# Designing a minibinder against bacterial tRNA-specific adenosine deaminase

The target was bacterial tRNA-specific adenosine deaminase.

Target sequence: MSEDIKFLDIAYEEALKAYEKDEVPIGAVIVKDGEIIGKGHNQRIEKNNALYHAEIVAIEEACRNTGSWRLDGCTLYVTVEPCVMCAGAIMQSRIKKVVFGALDQKGGAVVSKYRLFDDGKLPFKVDYSLINYEKASIILKDFFLNKRRVSRER

Starting binder sequence: QNYFDDYQERQQIIREYIEDLREEIREAADEGNHEAYQRLLRELQDFYDRYEDYFDDDIIELARALL

Here is the predicted structure of the unmutated complex.
């Protein structure tokens, strides 16, 4: 069994928290030496702040918990491919690897719209893996489907 | 891969939601129901403002044409 699936499951639990608050259900966790040091979920609407993506929240918590701006040797697990903002934050934080469970075809900065970790001109080395993690895609679909059903009932 | 299929299904769900609102807006306008018309426009504006990052470009254009 993949350790990556274990931590994507925990990121998914964070996504469920966002879902319950009417946020797009994306979740993230940061792991060092097999231990979770930060978690986050999408809170942009709740906090009225464009920066409050799951990855940014998780990075902030991990930095706070470790007392360092550097997250050397850490892996970030996120349910959906990082956007440009979060890819930049990942690079600046010195995170070693990112594992994501679904593509963001419109705005994904790792393999979809851009390939920022493969650019070759930036002074950062971030490894990454895409895992086929169906729950990440299904929860996004269900979120918007539920919006339509609730709207129709009123 | 199944996550690619789910992306397209998600876009269709979003499109159908906006198209449903468009039809209700047209019906309210046809009936002279100003109160329903304004309420439905606010619902569309709120949905757009909250979630437009997740819309394909053609869906964005559809919503903007109504707002």
């Amino acid at each position: 069994m993949s350790e990556d699936i274990k931590f994507l499951d925990i990121a998914y639990e964070e996504a469920l928290k966002a879902y319950e608050k009417d946020e797009v259900p994306i979740g993230a966790v940061i792991v060092k030496d097999g231990e979770i040091i930060g978690k986050g979920h999408n809170q942009r609407i709740e906090k009225n702040n464009a920066l409050y993506h799951a990855e940014i929240v998780a990075i902030e918590e991990a930095c706070r918990n470790t007392g360092s701006w550097r997250l050397d040797g850490c892996t970030l697990y996120v349910t959906v491919e990082p956007c440009v903002m979060c890819a930049g934050a990942i690079m600046q934080s010195r995170i070693k690897k990112v594992v994501f469970g679904a593509l963001d075809q419109k705005g994904g900065a790792v393999v979809s719209k851009y390939r920022l970790f493969d650019d070759g001109k930036l002074p950062f080395k971030v490894d990454y893996s895409l895992i086929n993690y169906e729950k990440a895609s299904i929860i996004l679909k269900d979120f918007f489907l539920n919006k339509r059903r609730v709207s129709r009932e009123r | 891969q199944n996550y690619f299929d789910d992306y397209q299904e998600r876009q269709q769900i979003i499109r159908e939601y906006i198209e449903d609102l468009r039809e209700e807006i047209r019906e309210a306008a046809d009936e002279g129901n100003h109160e329903a018309y304004q309420r439905l426009l606010r619902e569309l504006q709120d949905f757009y403002d909250r979630y437009e990052d997740y819309f394909d470009d053609d869906i964005i254009e559809l919503a903007r044409a109504l707002l």

All structures and binding effects described here were predicted by computation, and none was measured.

## The binder's two contact helices

The first candidate carried F4E, in the binder's first helix, where F4 only grazed target Q105. It was predicted to strengthen binding and became the current lead. E4 also grazed Q105, while binder Q1 gained contact with target E134 and binder Y3 lost target N132. A charged side chain may suit this peripheral site better than an oily ring, though the contacts offered no clear explanation.

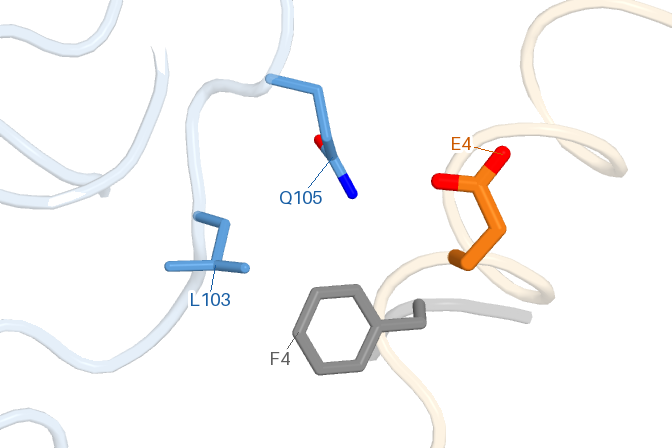
F4E near target L103 and Q105, with the old side chain in gray, the new one in orange and target residues in blue. Each close-up shows one of several predicted models, with close polar atoms joined by dashes; only those that persist from model to model count as bonds in the text.

E52P, in the second helix, replaced a glutamate that lightly touched target K106. The candidate came out far behind in the prediction. The light contact remained, so the cause probably lay within the binder: proline lacks a backbone amide hydrogen and tends to distort helices.

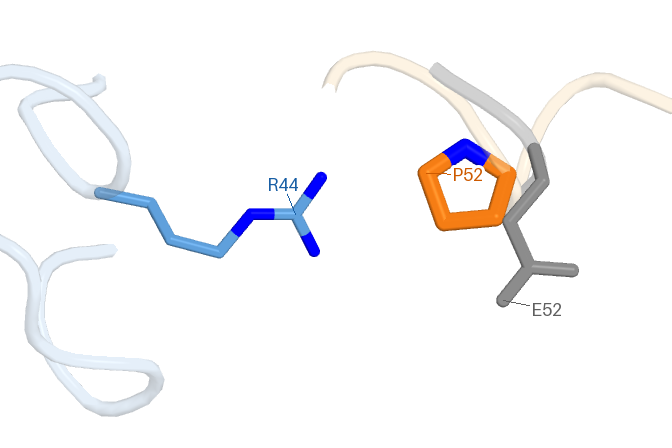
E52P, shown with target R44.

Y51L replaced the neighboring tyrosine, which lay against target V24, F143, F144 and K147 and hydrogen-bonded to D22 and K147. It was predicted to be very harmful, and no reliable binding arrangement emerged. Leucine is hydrophobic too, but the site probably needed tyrosine's broad ring, its hydroxyl or both.

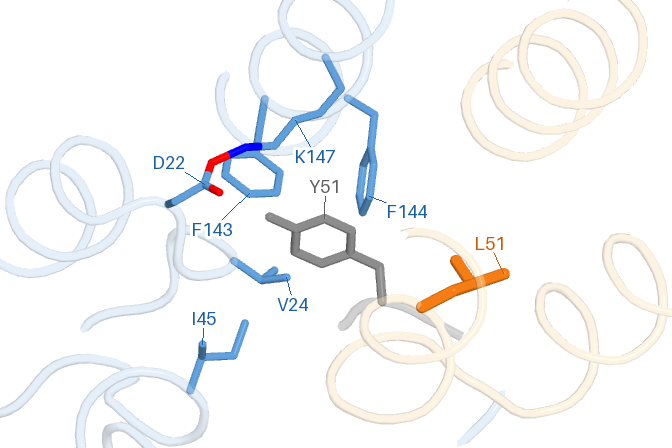
Y51L laid onto the earlier design's pose, with target D22, V24, I45, F143, F144 and K147.

E9L/L40N/F55A changed three binder positions: E9 formed a salt bridge with target K141, L40 brushed target R154, and the backbone of F55 hydrogen-bonded to target K106. This combination underperformed in silico. L9 touched K141 without pairing with its charge, N40 had no consistent partner, and A55 kept the backbone bond. The lost salt bridge was a plausible cause, but no replacement was tested alone.

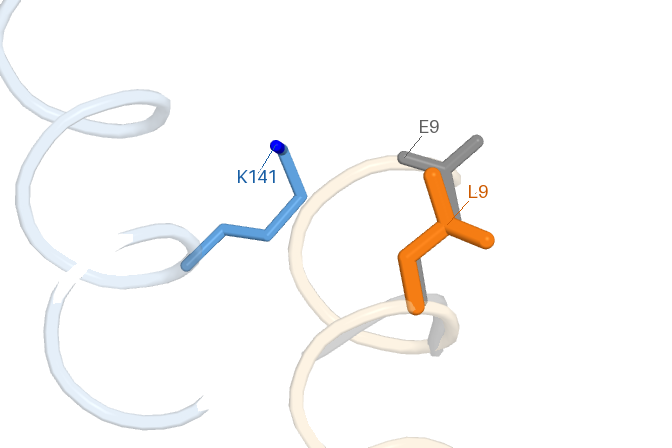
E9L beside target K141.

In L21K/R50N, the old leucine had no lasting target contact, while the arginine paired with target D22, touched I45 and made a backbone hydrogen bond to R44. The candidate came out ahead in the prediction, and both replacements entered the current lead. K21 hydrogen-bonded to target S151. N50 gave up the salt bridge but kept the other contacts, and binder Y51 now reached I45. The added contacts may have outweighed the loss, although neither replacement could be credited separately.

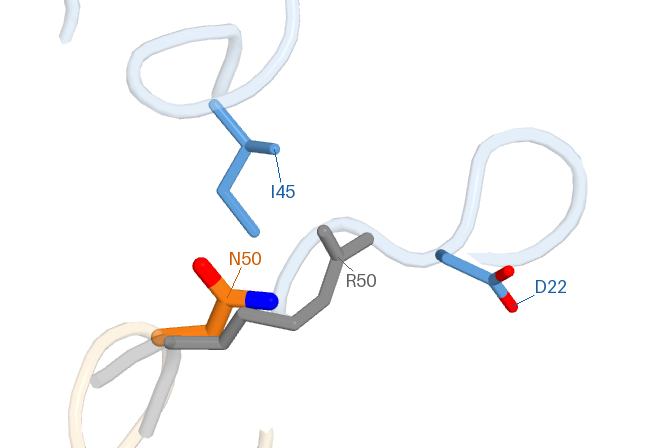
R50N with target D22 and I45.

E43R/Y51R replaced binder E43, then salt-bridged to target R154, and Y51, nestled among target V24, I45, F143, F144 and K147. Predicted binding weakened sharply, and the complex could not be modelled with confidence. R43 would face a like charge, and R51 would bring charge into a largely hydrophobic site. Either could hurt, and Y51L had already suggested that the tyrosine was hard to replace.

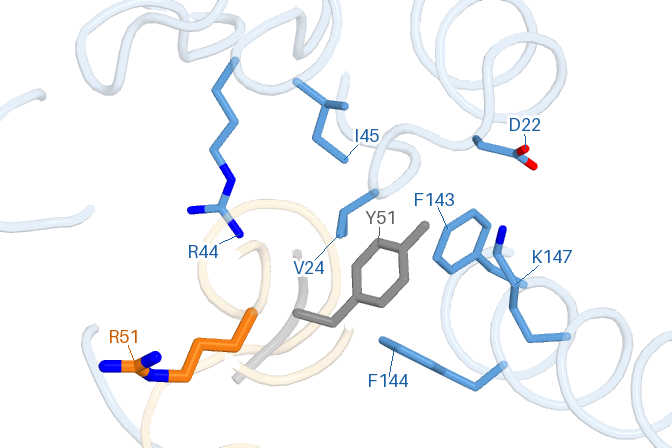
Y51R laid onto the earlier design's pose, with target residues including V24, F143, F144 and K147.

## The edges of the interface

E4K/D6R altered the start of the binder's first helix, where E4 skimmed target Q105 and D6 hydrogen-bonded to target S137. It underperformed badly in silico. R6 paired with target E134 but sat close to positively charged K141, and binder Q1 lost its contacts with target Y133, E134 and S137. Repulsion from these added positive charges may have outweighed the new salt bridge.

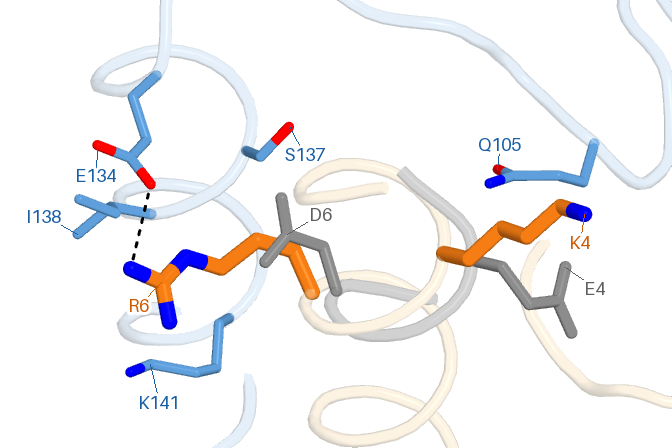
E4K/D6R with target Q105, E134, S137, I138 and K141.

F55M, in the loop after the binder's second helix, changed the residue whose backbone bonded to target K106. The replacement was predicted to be harmful. That bond survived, as it had with alanine, so the contacts explained little. The ring may have supported the binder's own structure.

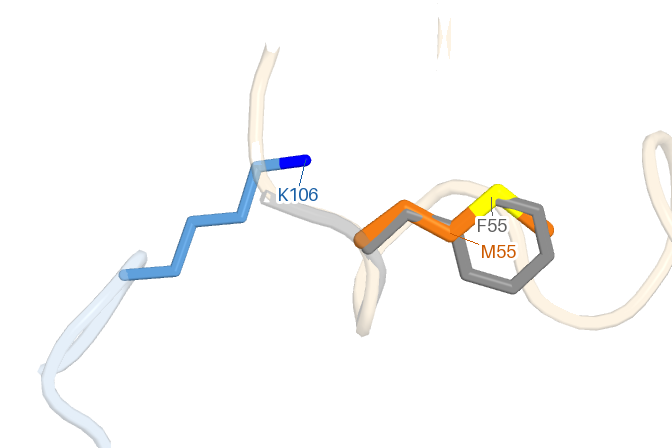
F55M beside target K106.

D53S removed an aspartate near the end of the second helix that formed a salt bridge with target R44. This was predicted to weaken binding. S53 merely brushed target K106, and binder Q1 again lost its contacts. The likely cost was the charge pair, which a neutral serine cannot supply.

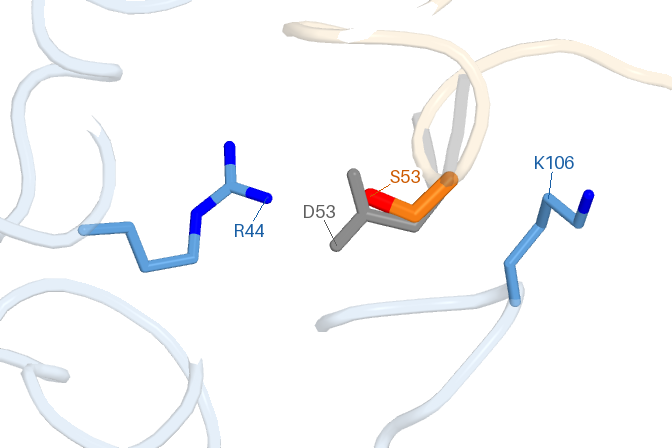
D53S with target R44 and K106.

E16L replaced a first-helix glutamate that both lay along target R148 and paired with its charge. The candidate came out about level in the prediction and was not adopted. L16 still lay against R148, so nonpolar contact may have compensated for the salt bridge. Binder Q1 lost its contacts here too, making that loss a doubtful explanation for earlier setbacks.

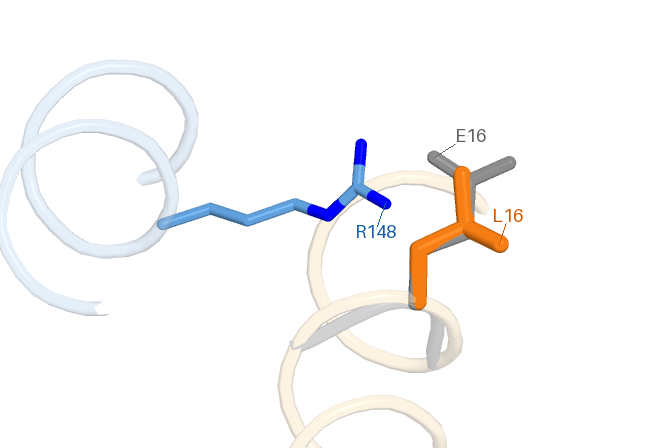
E16L beside target R148.

E4R/D6E/N50T changed binder E4, at the fringe of target Q105; D6, bonded to target S137; and N50, contacting target R44 and I45. The trio came out behind in the prediction. E6 exchanged the S137 hydrogen bond for a salt bridge with target K141. T50 kept its predecessor's contacts, but binder Y51 lost its bond to the target D22 backbone. The lost bonds or the charge reversal at position 4 could have been responsible.

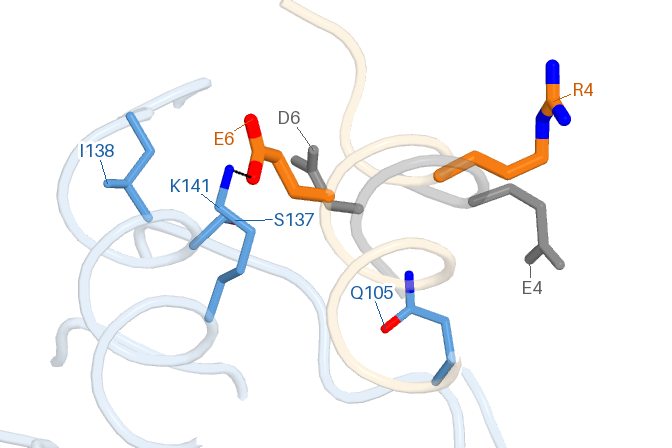
E4R/D6E with target Q105, S137, I138 and K141.

## Around target F144 and the C-terminal helix

K21E/F47Y/D57E involved binder K21, bonded to target S151; F47, resting against target F144 and K147; and D57, just touching target K106. It was predicted to weaken binding greatly. E21 kept the S151 bond and added a salt bridge to target R154, but Y47 lost F144, and E57 made no regular contact. The added hydroxyl may have pulled the ring off the hydrophobic patch, though its effect was not isolated.

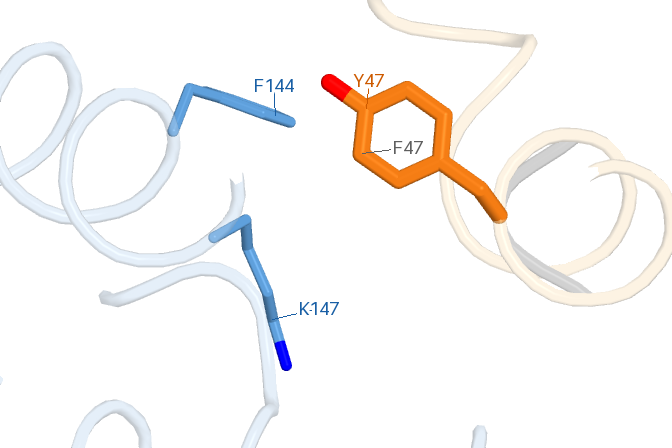
F47Y with target F144 and K147.

Y3F/Y54Q replaced two binder tyrosines. Y3 lay against target L103 and L130, with a backbone bond to Q105, and Y54 touched target V24 and F144. The pair was predicted to be harmless but offered no clear gain, so the current lead stood. F3 kept its contacts and added target A102 and N132, while Q54 retained both partners. Apparently neither tyrosine hydroxyl was essential.

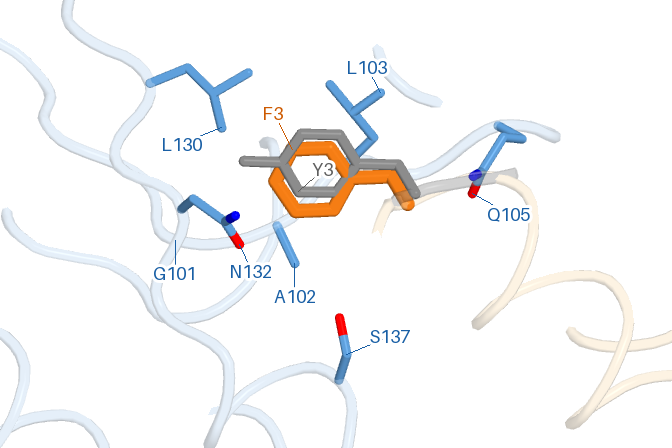
Y3F among target residues including A102, L103, Q105, L130 and N132.

D46Q changed a second-helix aspartate with no persistent target partner. Predicted binding was essentially unchanged, and the replacement was not kept. Q46 found no partner either, which probably explained the indifference.

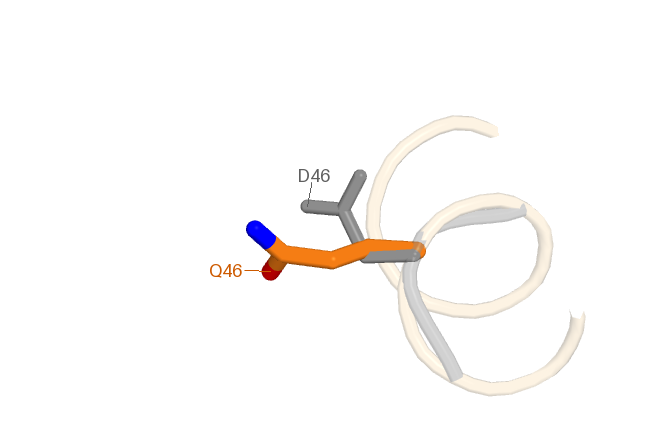
D46Q, with no target residue close enough to be drawn.

Y17E replaced a first-helix ring lying across target K147, R148 and S151. It came out far behind in the prediction, with no dependable placement on the target. Although glutamate might seem suited to lysine and arginine, their long nonpolar stems probably needed the ring's broad surface.

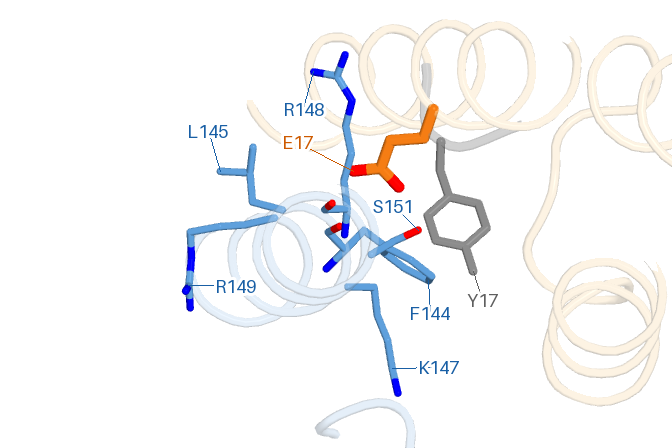
Y17E laid onto the earlier design's pose, with target residues including K147, R148 and S151.

R10S/E16R/D20S ran along the binder's first helix. R10 lay against target L140 and F144, E16 paired with target R148, and D20 paired with both R148 and R152. The combination was predicted to be very harmful. Both serines made only glancing contacts, and R16 put positive charge beside R148. Lost packing, lost salt bridges and repulsion could all have contributed.

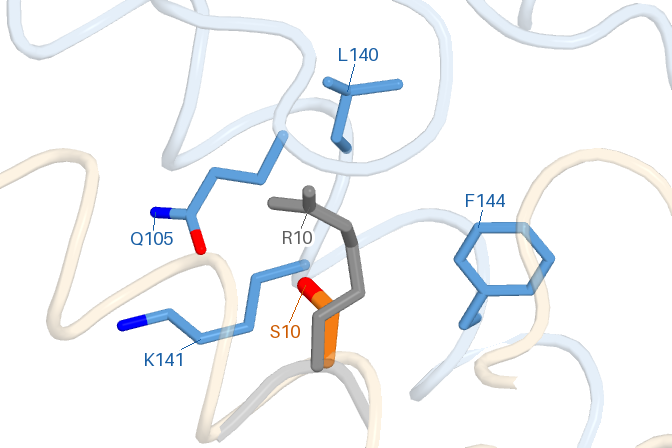
R10S with target Q105, L140, K141 and F144.

Y7F/E24M/Y54Q changed binder Y7, against target Q105; E24, without a stable partner; and Y54, against target V24 and F144. This candidate outperformed the current lead in silico, and all three replacements were kept. F7 and Q54 preserved their contacts, M24 lightly touched target S151 and R152, and binder E9 gained packing against target K141. Y54Q had appeared in a neutral pair, hinting that the gain involved the other replacements, but none was isolated.

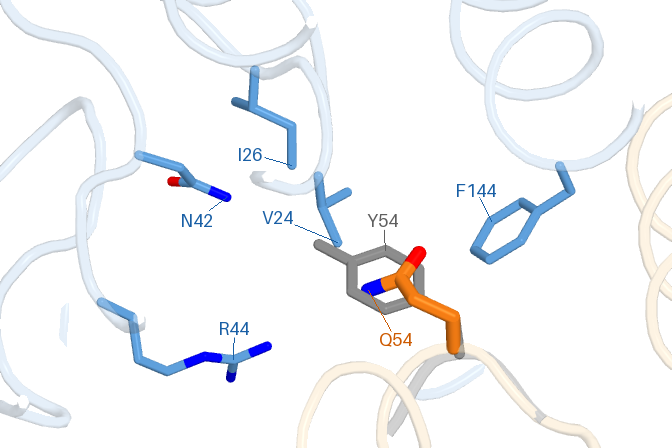
Y54Q with target V24, I26, N42, R44 and F144.

## What the predictions favor

That candidate was the best overall. Carrying F4E/Y7F/L21K/E24M/R50N/Y54Q, it came out far ahead of the start in the prediction, with a confidently modelled interface.

Final binder sequence: QNYEDDFQERQQIIREYIEDKREMIREAADEGNHEAYQRLLRELQDFYDNYEDQFDDDIIELARALL

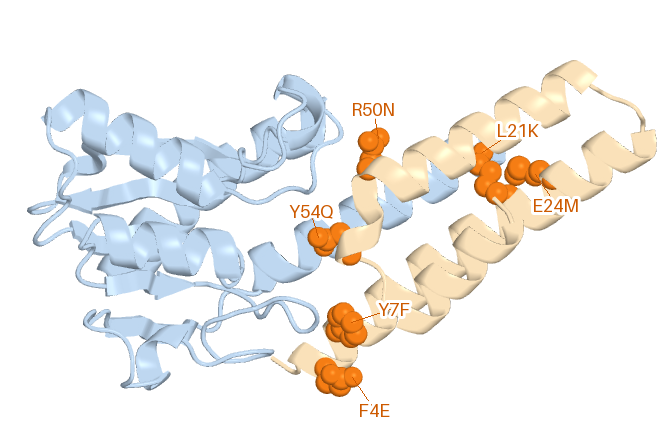
The final complex, with the target in pale blue, the binder in pale orange and side chains that differ from the start as orange spheres.

The predictions favored a hydrophobic core around target F144, formed by binder I13, I14, F47, Y51 and the long stem of R10. Single replacements most strongly supported tyrosine at position 51, which also hydrogen-bonded to target D22 and K147, and at position 17, across target K147 and R148. Position 3 accepted tyrosine or phenylalanine against target L103 and L130, and position 54 accepted glutamine.

Around this core, the predictions favored acidic binder residues facing the target's positive charges. D53 opposite R44 had the most direct support. The evidence for E9 opposite K141, D20 opposite R148 and R152, and E43 opposite R154 came from combined replacements, while position 16 tolerated leucine. Glutamate was favored at peripheral position 4, and phenylalanine at position 55.

The predictions argued against proline at position 52, loss of the central rings, and new positive charges near target K141, R148 or R154. Several candidates gained a salt bridge and still fell behind, so the favored design preserved its core packing and hydrogen bonds.